Designing an antibody Fv against Cupin

The surface of Cupin covered here is a patch of strands and neighbouring loops, with a little helix, where charged and hydrophobic side chains lie side by side. The structures are computed, as is every judgement that binding rises, falls or holds; nothing is measured.

Target sequence: MSSDSDSDGDTGLDEYAAALADPGLEPGDGEVETAELVVTDDVLVKAFALGPGAELEAHDHPDSTNVFHVLEGTVTVVRGEDEEAIEAPGVVRHDRGVPHGARNETEETVIFTASLCPLPS

Starting Fv: VH: QVQLVESGPALVKPTQTLTLTCSFSGFSLDTEGTAISWIRQPPGKALEWLALIHYRDIPFYSSSLKTRLTISKDTSKSQVVLTMTNMDPVDTATYYCARDRGFFLRNQGGLDLWGRGTLVTVSS VL: QPVLTQPPSASGTPGQRVTISCSGSSSSPNLDNPSWYQQVPGTAPKLLIYGRNKRASGVPDRFSGSKSATSASLAISGLQSEDEADYYCAAVPIDMPGYLVFGGGTKLTVL

The predicted pose of the binder on its target:
């Protein structure tokens, strides 16, 4: 990335803190809000905040591995035909071409990141 | 003072490669969260997003057209270039470049500045 | 592929309120950051509404936006003859960064 900004907490950490403080990551019931934390030429990291009852429909990335890092709450992760509740802190890997999605079946906001590599096109 | 200008107009033959340049002024594409998109509009039809390149030179492409498109930028010339291969008469359209300020930073807007557009005609 | 559905046309008389809807598909129902554009024939589109229903600079307050989980709406109150134009919604598929989708457009006629 351009030189000097990298040294004092890198865009990922600052952008993560801003995303958590940003009014745009306070989803209402059934709502999903997002923020892009890291974008490089080969990696995307996107934060997701799911309000109670919110869903992300399952979708695959044929050319990318997708990793969820569960940061707050408990998310129900859809991985292929299986579903699993993952409580923070947690990590879930979705291999290339494996459909994946998420649901919040709790009464609290869920926050996780999705990291894709290589960057989907 | 702040503007985008597309190159052209252009007349191309089927199978040829289209190259369009978007020249911008009055802002920097190095500003975090800033991107340039290309959008086209066939006569009498809807807008169709084609591609985007953001401030870190990372391109994004329409899934239906990705094998035909290449987008790049030259910050020193304040230009963004779109190349589209294998042109066909159905690709006849007005092509726009536009500044995108909302894609990467949630509260900063959408396509907030548009060029005037340039007509690309693909003759049969 | 995400599809955004708009009515192909809308109409109203001066002074009335008109709404234009924009919906995700059953296969990609969630809308991320919908935005609205006005296009007067022969000109480039102009941003009206972005983010969580914010108006772009210079847009009159009679234009407003709203959003539910699966739809967005543009409202024009106090309709004026100069509002006759094509209106497009756009949104990002929630799981595909950099992939912007436009609706099919709504031709608004002011009677």
């Amino acid at each position: 990335m351009s030189s000097d900004s990298d040294s004092d907490g890198d865009t990922g950490l600052d952008e993560y803190a801003a995303a958590l403080a940003d009014p745009g990551l306070e989803p209402g019931d059934g709502e999903v809000e997002t923020a892009e934390l890291v974008v490089t030429d080969d990696v995307l990291v996107k934060a997701f905040a799911l309000g109670p009852g919110a869903e992300l429909e399952a979708h695959d990335h044929p050319d990318s591995t997708n990793v969820f890092h569960v940061l707050e709450g408990t998310v129900t992760v859809v991985r292929g035909e299986d579903e699993e509740a993952i409580e923070a802190p947690g990590v879930v890997r979705h291999d290339r071409g494996v459909p994946h999605g998420a649901r919040n079946e709790t009464e609290e906001t869920v926050i996780f990141t999705a990291s894709l590599c290589p960057l989907p096109s | 003072q702040v503007q985008l200008v597309e190159s052209g107009p252009a007349l191309v033959k089927p199978t040829q490669t289209l190259t369009l340049t978007c020249s911008f002024s009055g802002f920097s594409l190095d500003t975090e969260g800033t991107a340039i998109s290309w959008i086209r509009q066939p006569p009498g039809k809807a807008l169709e997003w084609l591609a985007l390149i953001h401030y870190r030179d990372i391109p994004f492409y329409s899934s239906s057209l990705k094998t035909r498109l290449t987008i790049s930028k030259d910050t020193s010339k304040s230009q963004v270039v779109l190349t589209m291969t294998n042109m066909d008469p159905v690709d006849t359209a007005t092509y726009y470049c536009a500044r995108d300020r909302g894609f990467f930073l949630r509260n900063q807007g959408g396509l907030d500045l548009w060029g005037r557009g340039t007509l690309v005609t693909v003759s049969s | 592929q995400p599809v955004l559905t708009q009515p192909p046309s809308a109409s109203g008389t001066p002074g009335q309120r008109v709404t234009i809807s924009c919906s995700g598909s059953s296969s990609s129902p969630n809308l991320d950051n919908p935005s609205w554009y006005q296009q007067v024939p022969g000109t480039a589109p102009k941003l009206l509404i972005y983010g969580r229903n914010k108006r772009a600079s210079g847009v009159p307050d009679r234009f407003s936006g709203s959003k539910s989980a699966t739809s967005a709406s543009l409202a024009i109150s106090g309709l004026q003859s100069e509002d006759e134009a094509d209106y497009y919604c756009a949104a990002v598929p929630i799981d595909m960064p950099g992939y912007l989708v436009f609706g099919g457009g709504t031709k608004l006629t002011v009677l």

Binder residues carry HC (heavy chain) or LC (light chain), and all others belong to the target. Numbering is sequential along each chain, not by an antibody scheme. Each design is made from, and compared with, the template, meaning the best design so far.

1. What verdict would you give LC P29T with LC P97S? Result: neutral; predicted binding is flat. Replacing prolines can loosen loops, here CDR-L1 and CDR-L3, but neither this design nor the starting Fv can be placed reliably on Cupin, so there are no contacts to interpret. The starting Fv remains the template.

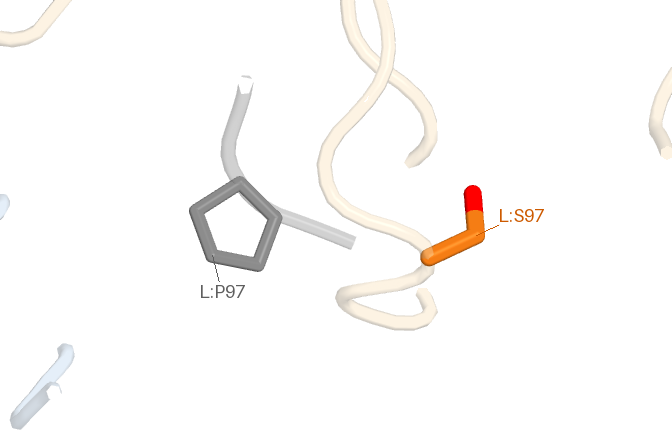
LC P97S, with the old binder laid onto the new pose and no target residue near enough to draw; close-ups show old side chains gray, new ones orange and target residues blue. In every panel, a dashed line is a polar contact in that particular model; the text goes by what most predictions agree on, which may be fewer bonds.

2. Suppose LC N30Q and LC R52K are present. Does the Fv become a poorer binder? Result: no, it is predicted to be a better one. A credible pose now appears. In CDR-L1, LC Q30 hydrogen-bonds to the backbone of target E55. In CDR-L2, LC K52 bonds to the backbone of target E26 and forms salt bridges with E31 and E33. Glutamine's extra reach and lysine's fit among carboxylates may each help, and both changes enter the template.

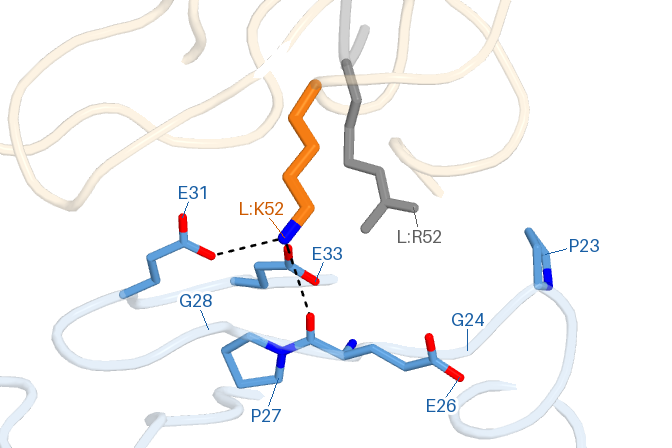
LC R52K near target E26, E31 and E33.

3. Do LC Q30K and LC P97R give better affinity than the template has? Result: no, about equal predicted affinity. LC K30 keeps the bond to target E55, packs against V32 and E55, and adds a salt bridge with E57. LC R97 trades packing on target L44 for a bond to the D60 backbone. Other packing appears, but HC F104 loses its backbone bond with target E36, so gains and losses may cancel. The template stays.

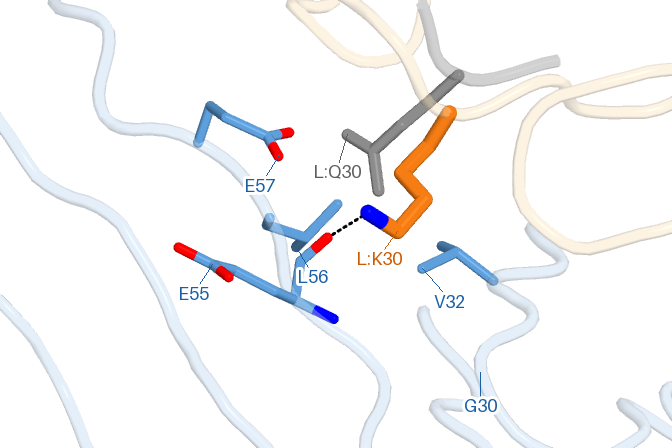
LC Q30K near target V32, E55 and E57.

4. Is binding lost with HC R56M and HC F104K? Result: no, it is predicted to be preserved. In CDR-H2, HC M56 gives up arginine's hydrogen bond to the target V39 backbone and only grazes that residue. In CDR-H3, HC K104 keeps the backbone bond and packing with target E36, adding contact with L37 and a salt bridge with E15. One change may offset the other, and neither is kept.

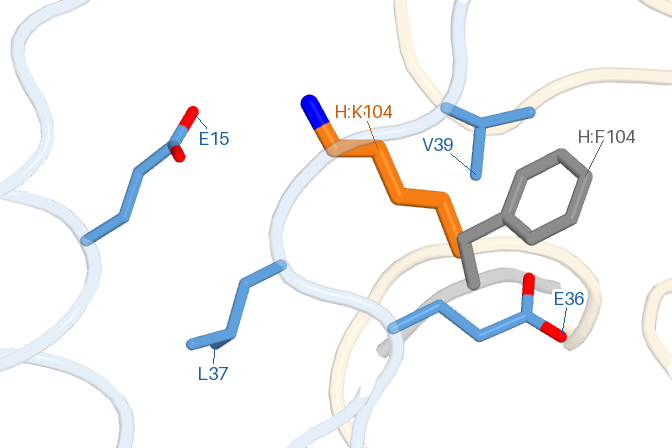
HC F104K near target E15, E36 and L37.

5. How would you judge HC I58L with LC I94Q? Result: unfavourable; predicted binding goes down. In CDR-H2, HC L58 touches target V39, T40, D41 and L119, just as isoleucine does. In CDR-L3, LC Q94 rests on target L56, losing the packing on V32 and the bond from its own backbone to K46. The polar replacement is the likelier cause, though it is not tested alone. The template stays.

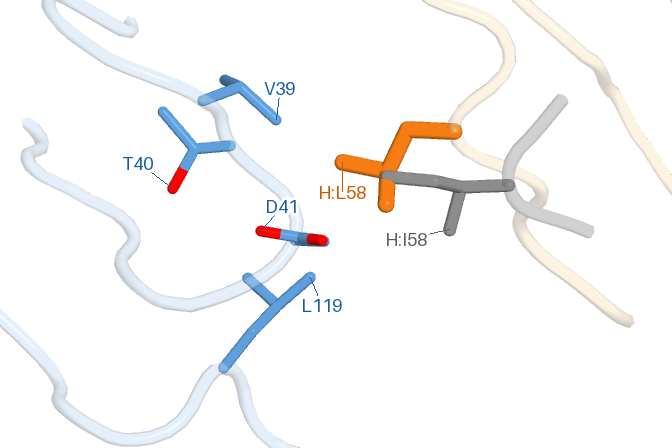
HC I58L near target V39, T40, D41 and L119.

6. Suppose the Fv carries HC Q108R and LC P29A. Is it a poorer binder? Result: no, it is modelled as about as good as before. In CDR-H3, HC R108 replaces a faint touch on target D22 with a hydrogen bond to the T34 backbone. The smaller LC A29 loses most of proline's contact with target E57, perhaps cancelling that gain. Neither change is kept.

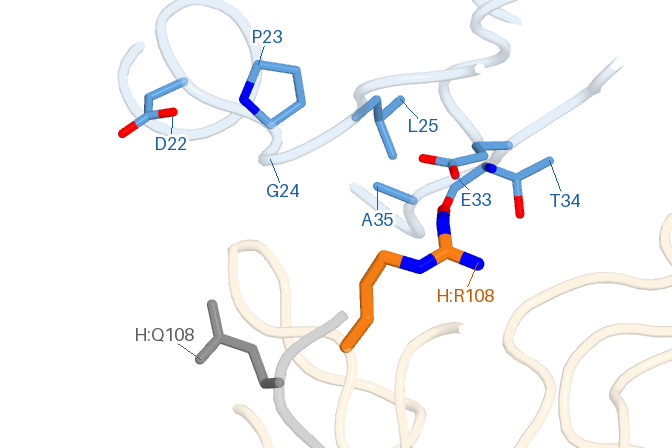
HC Q108R near target D22, T34 and A35.

7. Do LC N33F and LC D95T improve on the template's affinity? Result: yes, predicted affinity is better. LC N33 in CDR-L1 has no stable contact, whereas phenylalanine lies against target L25 and E33. In CDR-L3, LC T95 packs against target H59 as aspartate does. The ring plausibly buries more surface, while dropping a negative charge may suit this acidic target. Both changes are carried forward.

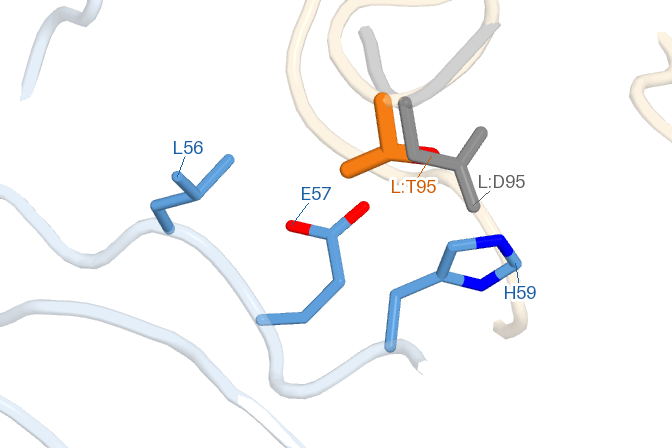
LC D95T near target L56, E57 and H59.

8. Is binding lost with LC M96Q and LC P97V? Result: no, a gain is predicted. LC M96 only brushes target E36 and K46, but the backbone of LC Q96 hydrogen-bonds to K46. LC V97 keeps contact with target L44 and exchanges P120 for E36. Because the new bond uses the binder's backbone, the pair may work by letting CDR-L3 settle differently. Both join the template.

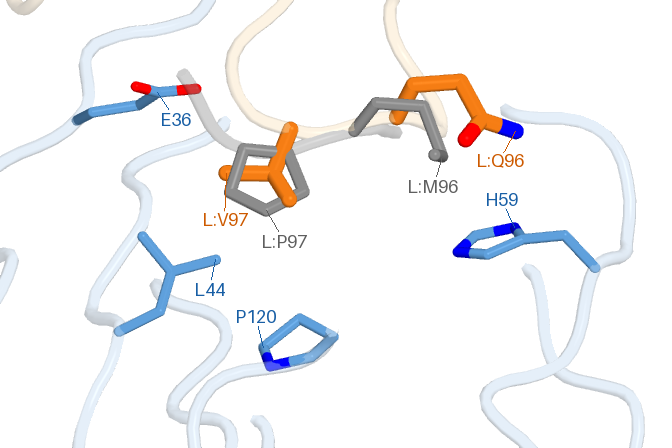
LC M96Q and LC P97V near target E36, L44, H59 and P120.

9. What is your verdict on HC R56N with HC Q108K? Result: favourable; predicted binding goes up. In this template HC R56 merely skims target V39 and T40, while the shorter asparagine hydrogen-bonds to the V39 backbone. HC F60 also gains packing on target L119, suggesting that CDR-H2 sits more snugly. Neither HC Q108 nor HC K108 holds a steady contact, so the contacts reveal no role for that change. Both are kept.

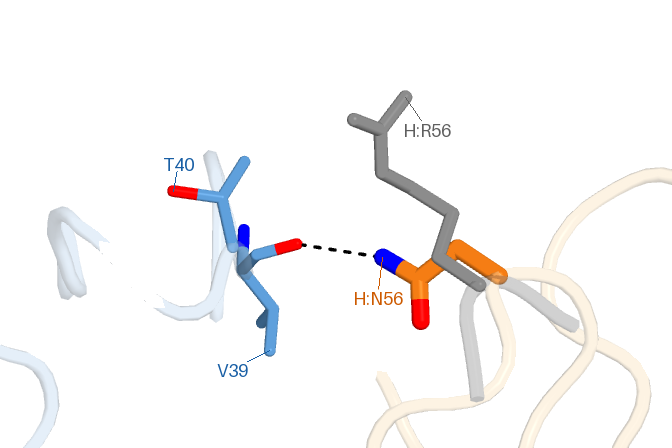
HC R56N near target V39 and T40.

10. Suppose HC H54G, LC D32V and LC I94V are present. Does the Fv bind more poorly? Result: yes, it is predicted to. In CDR-H2, HC G54 has no side chain to lay against target V39. In CDR-L1, LC V32 loses aspartate's hydrogen bonds to the side chain and backbone of target T34, and most of its packing. LC V94 retains target K46 and L56 but no longer reaches V32 or T34. Any of these losses could matter, despite new packing of LC P29 on target E57. The template stays.

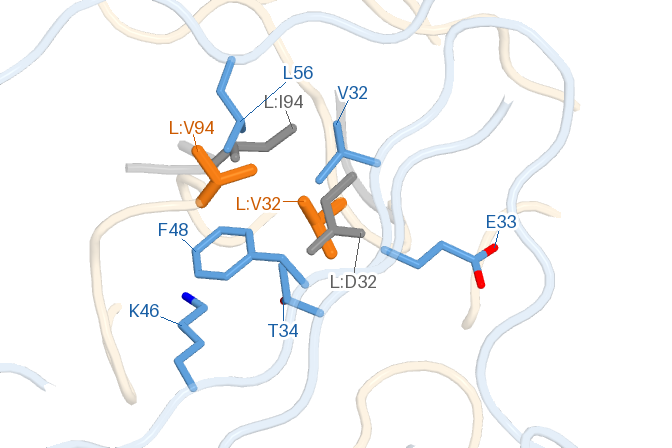
LC D32V and LC I94V near target V32, T34, K46 and L56.

11. Do HC L105M and LC Q30F give better affinity than the template has? Result: no, poorer predicted affinity. In CDR-H3, HC M105 leaves target P23 and scarcely meets A35. LC F30 packs against target E55, but its ring cannot reproduce glutamine's hydrogen bonds to the backbones of target G30, V32 and E55. HC N107 also loses its bond to target G24. Lost polar anchoring and looser packing may both contribute, and neither change is kept.

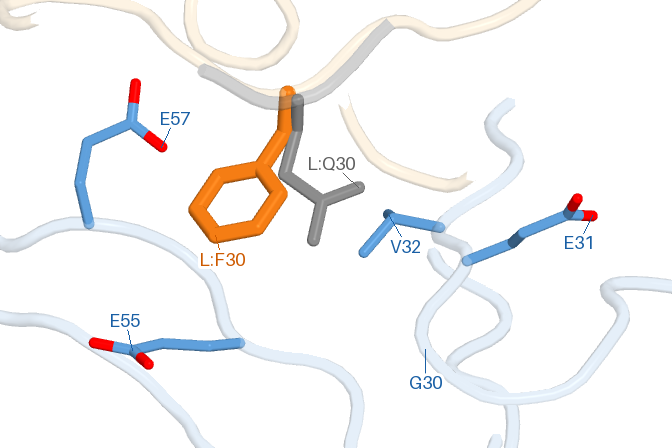
LC Q30F near target G30, V32 and E55.

12. Is binding lost with HC I58T, LC S27R and LC F33M? Result: yes, predicted binding declines. HC T58 contacts target V39 instead of T40 and D41, and LC M33 keeps target E33 but loses L25. In CDR-L1, LC R27 hardly reaches target E57, much like serine. The hydrogen bonds of HC F104 to target E36 and HC N107 to target G24 also vanish. Reduced packing is one plausible cause. The template stays.

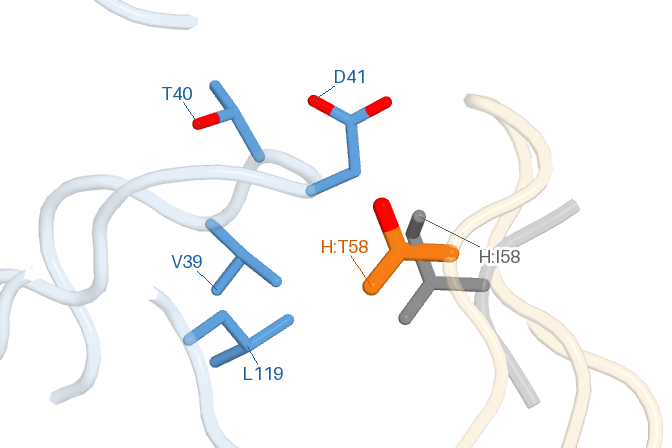
HC I58T near target V39, T40 and D41.

13. What verdict would you give LC D32L with LC F33Y? Result: strongly unfavourable; predicted binding falls sharply. LC L32 still touches target T34 but makes no hydrogen bond to it. LC Y33 bonds to that residue's backbone instead, abandoning target L25 and E33. The pose shifts: HC R106 gains a salt bridge with target D22, while HC F104 and HC N107 lose their hydrogen bonds and LC Q30 stops packing on target V32. The original pair probably helps set the Fv's orientation, and it stays in the template.

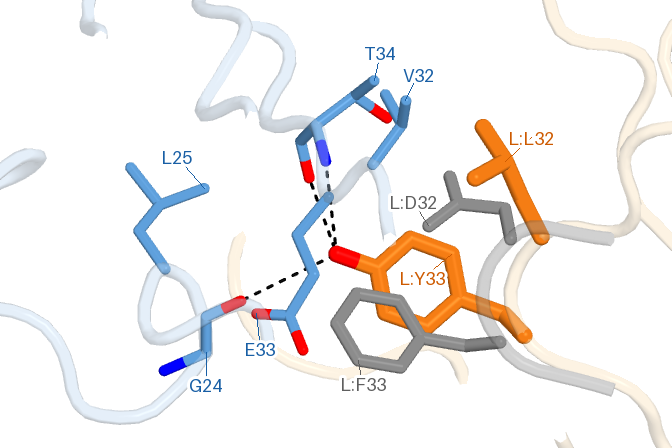
LC D32L and LC F33Y near target L25, E33 and T34.

14. Suppose HC F104L and HC N107K are present. Is the Fv a poorer binder? Result: no, its computed binding is about as good as before. HC L104 keeps the backbone bond with target E36 but loses the ring's packing on E36 and V39, and HC F60 leaves target L119. In CDR-H3, HC K107 bonds to the backbone of target P23 as well as G24, which may compensate. The template is unchanged.

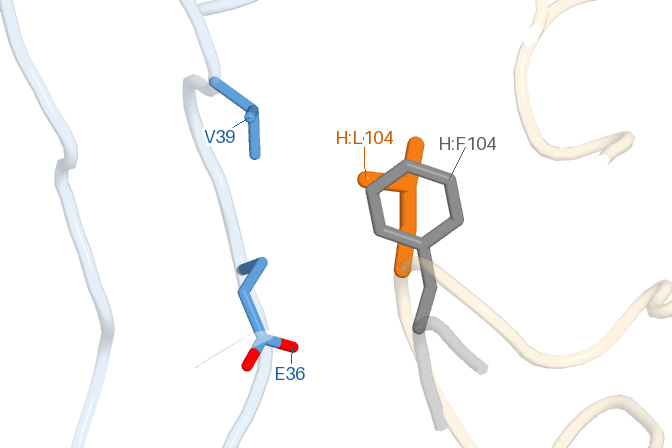
HC F104L near target E36 and V39.

15. Do HC H54L, HC G102S and LC L31I give better affinity than the template has? Result: yes, better predicted affinity. The changed positions explain little: as before, HC 54 packs against target V39, HC 102 in CDR-H3 has no lasting contact, and LC 31 in CDR-L1 grazes target V32. Elsewhere, HC F103 gains packing on target E36 and HC K108 bonds to the target T34 backbone, while HC F104 and HC N107 lose their hydrogen bonds. The benefit may come indirectly from a rearranged CDR-H3. All three changes are kept.

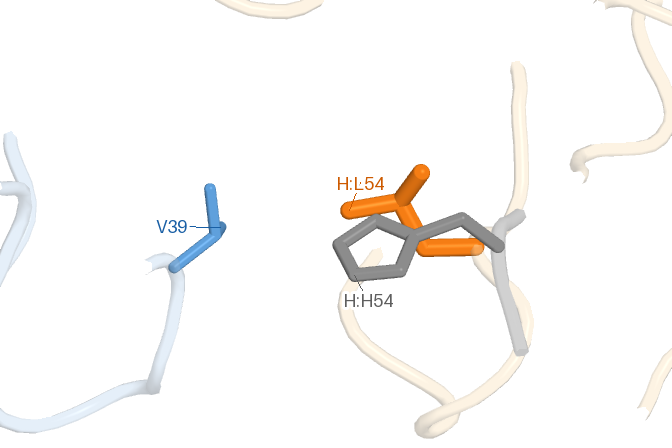
HC H54L near target V39.

Design 15 is the best overall, with a confidently modelled interface and far better predicted binding than the start. It carries H54L, R56N, G102S and Q108K on HC, and N30Q, L31I, N33F, R52K, D95T, M96Q and P97V on LC.

Final Fv: VH: QVQLVESGPALVKPTQTLTLTCSFSGFSLDTEGTAISWIRQPPGKALEWLALILYNDIPFYSSSLKTRLTISKDTSKSQVVLTMTNMDPVDTATYYCARDRSFFLRNKGGLDLWGRGTLVTVSS VL: QPVLTQPPSASGTPGQRVTISCSGSSSSPQIDFPSWYQQVPGTAPKLLIYGKNKRASGVPDRFSGSKSATSASLAISGLQSEDEADYYCAAVPITQVGYLVFGGGTKLTVL

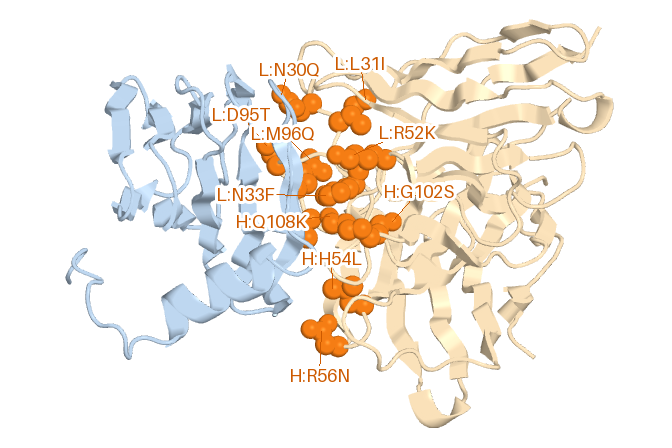
The final complex, with Cupin pale blue, the binder pale orange and side chains that differ from the start as orange spheres.

What does Cupin want from a binder? Every design combines changes, so preferences at single positions are inferences. On the light chain, the predictions favour hydrogen-bonding side chains at LC Q30 and LC D32, for the target's backbone and T34, and hydrophobic ones at LC F33 and LC I94, over target L25, V32 and L56. They also favour a positive LC K52 beside target E33, and an uncharged run of LC T95, LC Q96 and LC V97 along target H59, K46 and L44.

On the heavy chain, they favour hydrophobic HC L54, HC I58 and HC F60 around target V39 to D41, with the short amide of HC N56 bonding to backbone. HC F103, HC F104 and HC L105 cover target A35 to L37, and HC K108 pairs with target E36. HC 104 appears tolerant, accepting lysine or leucine in the combinations tried.

The predictions give no reason to add positive charge indiscriminately, since new salt bridges accompany flat or much poorer outcomes as well as gains. They argue against replacing LC Q30 or LC D32 with hydrophobic residues, stripping the side chain from HC 54, and disturbing the packing of HC I58, LC F33 or LC I94. Above all, they favour keeping LC D32 and LC F33 together.